The target was a dehydrogenase (DH) domain-containing protein from Actinomadura rubrisoli.

Target sequence: MGKGNEAGEAGMSERFDGSEHPHAYPLLYALGNALDRRGFTTSVGARAVTVARRGDVSLRTQTITCKPRPIDGDRLWFFDALGEPIAQADHVIDAAVIIAADLAPRDVATGGEL

Starting binder: SRWGIRGMTVEEMVAEFKRLSPEEREAFLEELLDVGLDPNDLAKALWIITASASPEERENIFRVLERKRAAQ

Folding the sequences together gives this model.
Amino acid sequence: MGKGNEAGEAGMSERFDGSEHPHAYPLLYALGNALDRRGFTTSVGARAVTVARRGDVSLRTQTITCKPRPIDGDRLWFFDALGEPIAQADHVIDAAVIIAADLAPRDVATGGEL
Amino acid sequence: SRWGIRGMTVEEMVAEFKRLSPEEREAFLEELLDVGLDPNDLAKALWIITASASPEERENIFRVLERKRAAQ
Repeated sequence: MGKGNEAGEAGMSERFDGSEHPHAYPLLYALGNALDRRGFTTSVGARAVTVARRGDVSLRTQTITCKPRPIDGDRLWFFDALGEPIAQADHVIDAAVIIAADLAPRDVATGGEL
Repeated sequence: SRWGIRGMTVEEMVAEFKRLSPEEREAFLEELLDVGLDPNDLAKALWIITASASPEERENIFRVLERKRAAQ
């Protein structure tokens, strides 16, 4: 995954305020769609996707960002709320699987998938 | 569908987008977003399309994306 055009654009919008990579939104959008298909409720913004499992009474959420990873040649990666890397941003299915596992029901260890 | 996007590779999607008029590009994006693409392909197509776009075209693309999410 390469880089897009650098932001020499006039004016900063909320989608490009300089705190995120200029092309993060399309990748976050794709992640949001993948999570929607896996039974999550998502809110896709310019800087992050906020995600929660539908019907999860614990109301746990995760916030996912997208930015260059310095130790991986500045390739775009998704990161969790703690800043830990999840997956390369063009590996959206891998990211969705990892996020889904993180948000799995915690009190159901055996006997079934809900 | 107007373009048969489900049968296209990412490279074909990008090439078609670049051939289209501005009005057609908006309709193409809407079909691309509705067709249920593999998430990895969607990410690649959107990234490449936005990376090669002028600032004005990028804003138009983002408006379409935001509109589709709001309609969900």

Every structure and every effect on binding described here was predicted by computation, not measured.

Let's begin with R58A, in the binder's fourth helix, which underperformed the starting design in silico. The arginine had rested against the target's H23, whereas alanine made no lasting contact with the target. A methyl group was presumably too short to reach that loop. The starting design remained the parent, meaning the best design so far, on which the next variant was built.

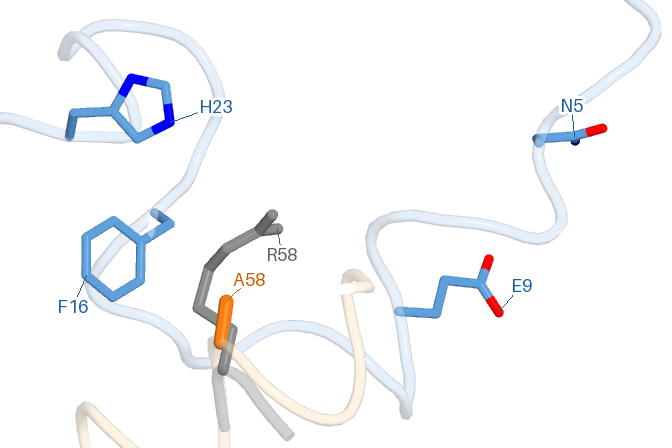
Binder replacement R58A, with the old side chain in gray, the new one in orange, and target residues N5, E9, F16 and H23 in blue. In every panel, a dashed line is a polar contact in that particular model; the text counts only contacts that most of the models share.

Further along that helix came L65Y, and predicted affinity fell sharply. The leucine had lain against two target tyrosines, Y25 and Y29. With a tyrosine of its own there, the binder could no longer be placed reliably. Aromatic rings can pair well, but this rigid, hydroxyl-tipped one may not have fitted the space.

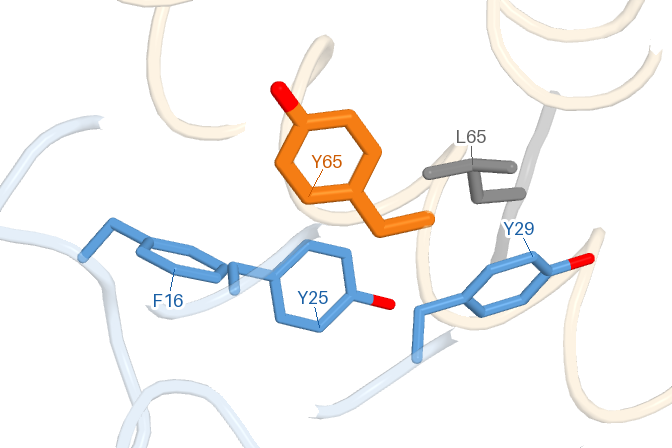
Binder replacement L65Y, shown with target residues F16, Y25 and Y29.

The next variant combined N40F in helix 3 with R58Q in helix 4, and it was far inferior by the score. The binder's N40 had touched the target's H91 and I93 and hydrogen-bonded to its backbone at V92 and I93, while R58 had met the target's H23. No dependable complex emerged for the variant. A phenylalanine side chain cannot make those hydrogen bonds, a plausible cause, although the two replacements were not separated.

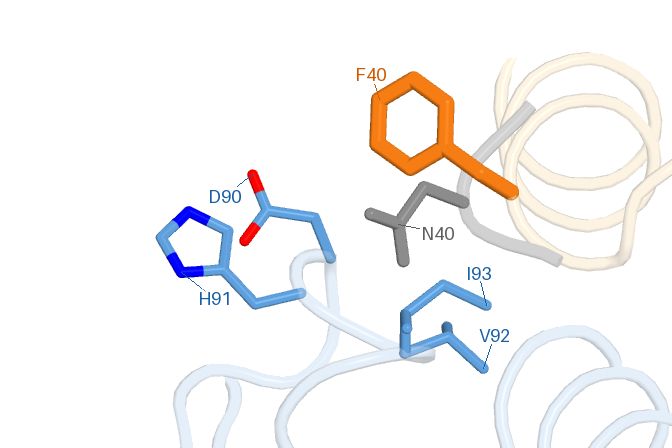
Binder replacement N40F, with target residues D90, H91, V92 and I93.

A43E, a single replacement in helix 3, brought a large predicted loss. The alanine had only grazed the target's L27, A30, A89 and V92, and with glutamate the binding arrangement became uncertain. Notice that light contact need not mean spare room. Those neighbours were all nonpolar, and a longer, charged side chain was probably hard to bury among them.

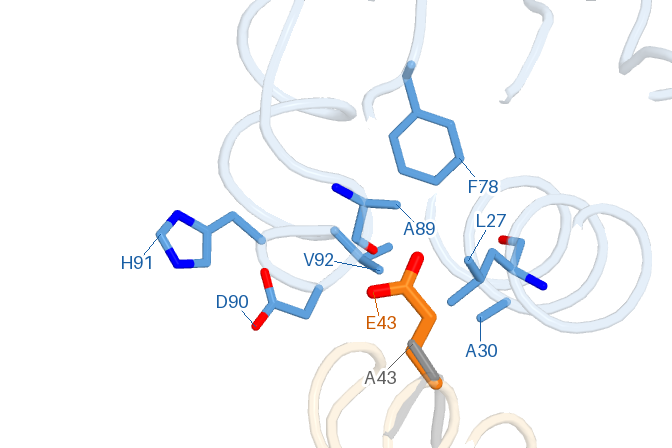
Binder replacement A43E, overlaid on the parent's pose, with target residues including L27, A30, A89 and V92.

Back in helix 4, L65M outperformed the parent in silico by a wide margin. Methionine kept the leucine's contacts with the target's Y25 and Y29 and also reached its P26. Elsewhere, the binder's P39, L46 and R58 picked up the target's R37, P26 and P22, respectively. Against that, binder F62 left target F16, and binder E66 lost its salt bridge to target R15. A flexible, unbranched chain may have followed this surface better than either leucine or tyrosine. This variant became the parent.

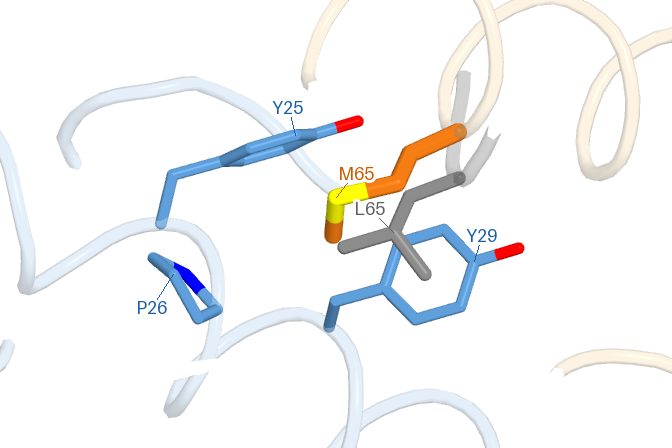
Binder replacement L65M beside target residues Y25, P26 and Y29.

On that background, L46F in helix 3 arrived with F62W, E66Q and R69K in helix 4, a set predicted to be very harmful. In the parent, L46 had met the target's P26, F62 its P22, Y25 and P26, E66 its Y25, and R69 its Y29 and V44. The variant had no trustworthy placement. Two enlarged side chains might have crowded the target's P26, but no single replacement could be blamed.

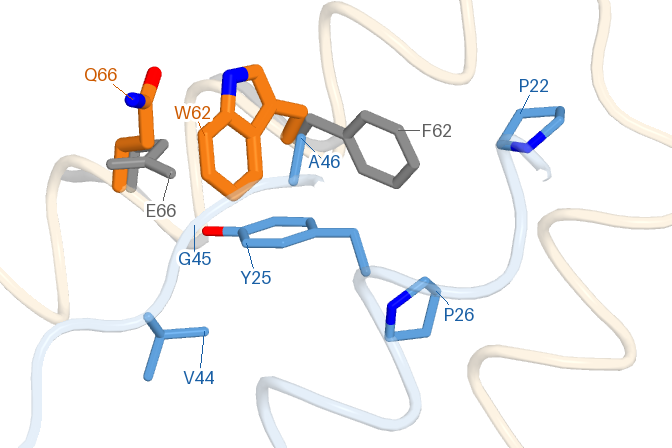
Binder replacements F62W and E66Q, overlaid on the parent's pose, with target residues including P22, Y25, P26 and V44.

With N40L, A43S and L46F in helix 3 and E66R in helix 4, predicted affinity dropped steeply. The old residues had touched the target around V92 and I93 and along its helix from Y25 to A30; where the new ones sat was unresolved. Leucine lacked the amide with which N40 had bonded to the target's backbone, and E66R reversed a charge. Either could have contributed, as could the added bulk at binder positions 43 and 46.

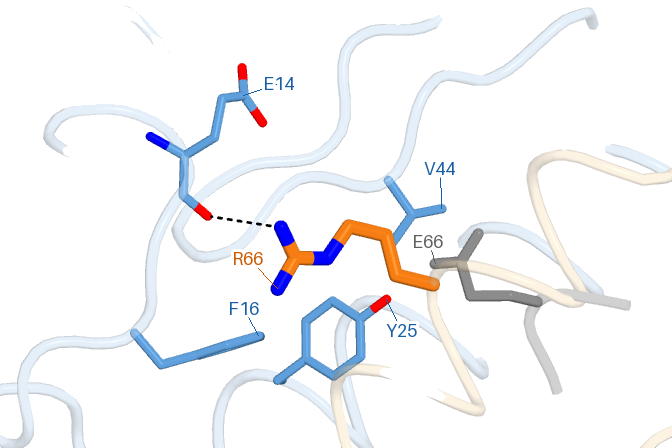
Binder replacement E66R, with target residues E14, F16, Y25 and V44.

Then came L42I, A43L and L46V in helix 3, together with F62L in helix 4. This variant badly underperformed in silico. The parent's residues had covered the target's P22, Y25, P26 and A30, with A43 also brushing its L27 and V92, but the variant yielded no convincing complex. Every replacement was hydrophobic, which suggested that this surface was sensitive to shape as well as polarity.

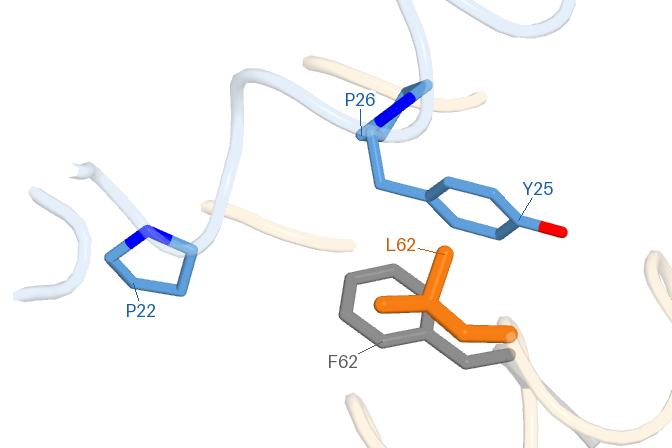
Binder replacement F62L, overlaid on the parent's pose, with target residues P22, Y25 and P26.

Another variant carried L33M in helix 2, I48F in helix 3, and L37M and S54N in loops, for a large predicted loss. Like the leucines before them, M33 lay against the target's Y29 and M37 made a backbone hydrogen bond to the target's R37. Binder positions 48 and 54 had no persistent target contact before or after. The binder shifted, and its L42 reached the target's N33, but the contacts did not explain the loss.

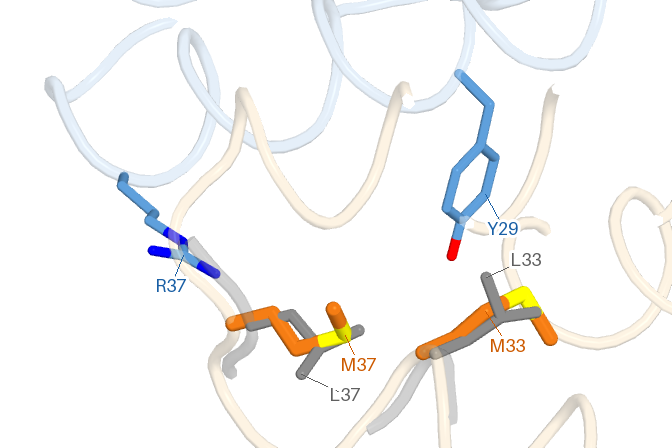
Binder replacements L33M and L37M, with the parent overlaid on the new pose, near target residues Y29 and R37.

What about L42V, in helix 3? It was far inferior to the parent by the score. Leucine had sat against the target's A30, while valine, one carbon smaller, held no stable contact. The binder moved: its L37 lost the hydrogen bond to target R37, and its P39 came away from target A34 and R37. New contacts from binder N40 to target D90 and binder R69 to target Y29 apparently did not compensate. Leucine's reach seemed to help seat this whole stretch.

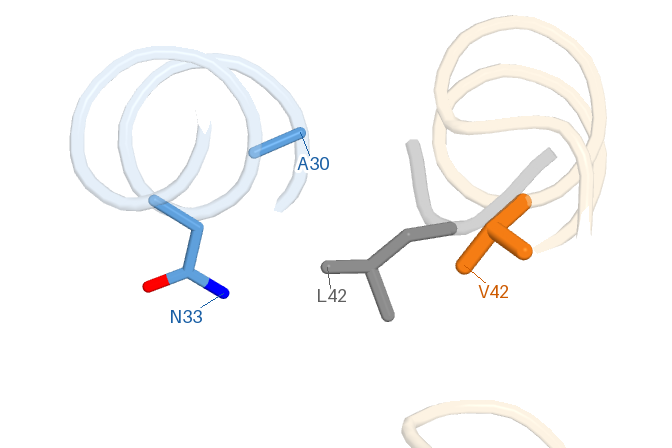
Binder replacement L42V, with target residues A30 and N33.

Pairing S52D in helix 3 with R58M in helix 4 was predicted to be severely harmful. S52 had made no regular contact with the target, and R58 had leaned on the target's P22. The variant could not be positioned with any certainty. Both replacements made the binder more negative, which may have mattered, but their effects could not be told apart.

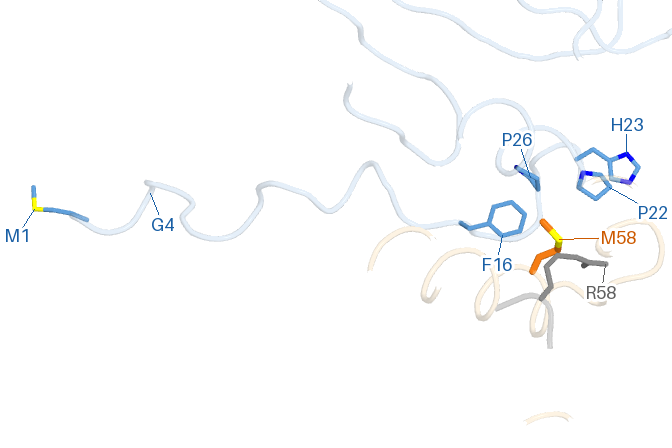
Binder replacement R58M, with target residues including F16, P22, H23 and P26.

Next, helix 3 received A43G and W47Y, and predicted affinity rose. Alanine had skimmed the target's L27, A30 and V92; glycine lightly touched its P26, L27 and A30. Tyrosine kept the tryptophan's contacts with the target's H23 and L27 and added its L76, while binder L42 gained target N33. Two smaller residues may have let the helix settle more comfortably, though neither was tested alone. Both joined L65M in the new parent.

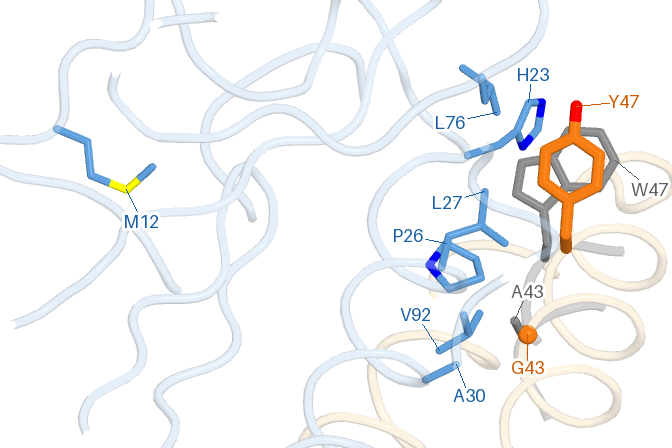
Binder replacements W47Y and A43G, with target residues including H23, P26, L27, A30 and L76.

In the same helix, N40V, G43R, L46Y and Y47F together produced a heavy predicted loss. The parent had used N40 to bond to the target's backbone, L46 to touch its P26, and Y47 to cover its H23, L27 and L76. No reliable arrangement was found for the variant. Losing the amide at binder position 40 and putting arginine where glycine had sat were both reasonable suspects.

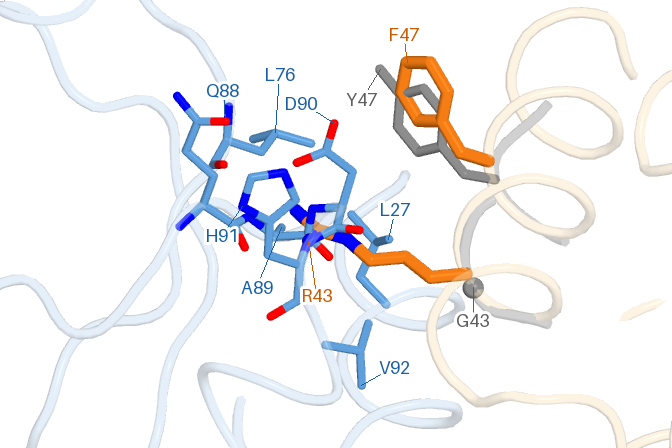
Binder replacements G43R and Y47F, overlaid on the parent's pose, with target residues including L27, L76, D90 and V92.

G43Y with A51T, also in helix 3, greatly underperformed the parent in silico. G43 had just reached the target's P26, L27 and A30, and A51 had rested on its H23. The new contacts could not be established. A clash from the tyrosine would fit the pattern, since every variant with something larger than alanine at binder position 43 had lost ground, but A51T might have shared the responsibility.

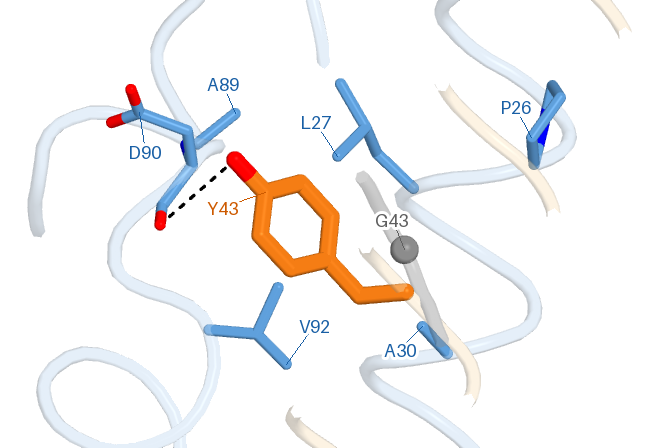
Binder replacement G43Y, with target residues including P26, L27, A30 and V92.

A variant combining K18Q in helix 1, K44R and T50A in helix 3, and F62Y in helix 4 was superior by the score. Binder positions 18 and 44 made no sustained target contact in either form. T50 had pressed on the target's P26, whereas alanine only brushed its H23 and P26. Y62 preserved the ring's contacts with target Y25 and P26 and added a hydrogen bond to the backbone of target P22, and binder R58 regained target H23. The new hydroxyl offered an attractive explanation, perhaps with alanine making room for it, but that was not isolated. All four replacements passed into the parent.

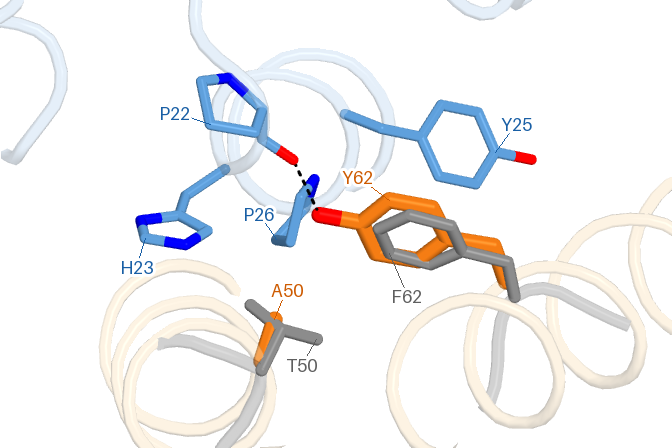
Binder replacements F62Y and T50A, with target residues P22, H23, Y25 and P26.

From there, A50L in helix 3 made predicted affinity fall a long way. Leucine made fuller contact with the target's P26 than alanine had. However, binder Y62 lost its hydrogen bond to target P22, binder R58 left target H23, and binder L42 left target N33. The larger side chain seemed to gain its own contact by disturbing those of others, and the parent was kept.

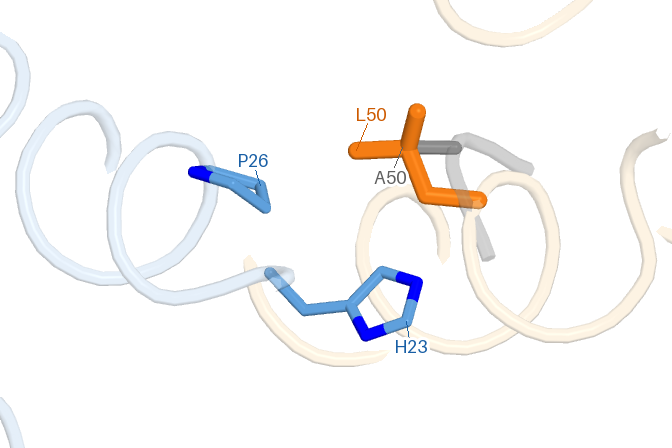
Binder replacement A50L, with target residues H23 and P26.

So the best design overall carried K18Q, A43G, K44R, W47Y, T50A, F62Y and L65M. It far outperformed the starting design in silico, and its interface was modelled with confidence.

Final binder: SRWGIRGMTVEEMVAEFQRLSPEEREAFLEELLDVGLDPNDLGRALYIIAASASPEERENIYRVMERKRAAQ

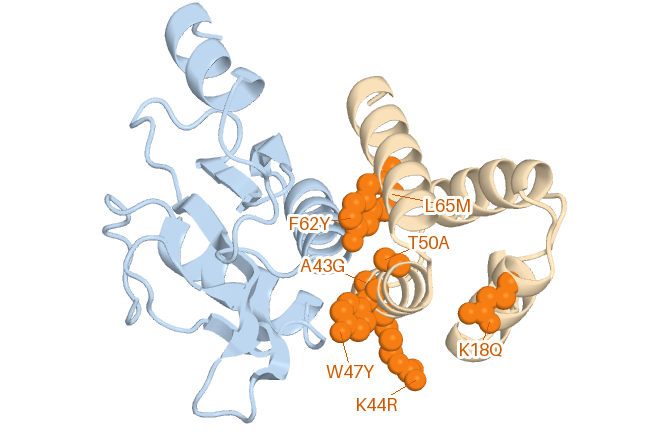
The whole final complex, with the target in pale blue, the binder in pale orange, and side chains that differ from the start as orange spheres.

What, then, did this target want from a binder? Against the target's Y25, P26 and Y29, the predictions favored a flexible methionine at binder position 65, the one gain traced to a single replacement. In combination with other changes, they also favored tyrosine at 62, bonding to the backbone of target P22, and tyrosine at 47, against target H23, L27 and L76.

Around these, the favored designs kept a leucine at 42 to reach target A30 and N33, and a long arginine at 58 beside target H23. The binder's P39 and N40 held the region of target V92 and I93, the asparagine through hydrogen bonds to its backbone. In the final model, binder E66 and R69 supplied complementary charges for target R15 and D36, although neither was varied alone.

The predictions also favored very small residues at binder positions 43 and 50. They argued against charge or bulk at 43, leucine at 50, tyrosine at 65, and shorter side chains at 42 and 58. Less directly, since those replacements always came with others, they argued against giving up the binder's N40 or L46.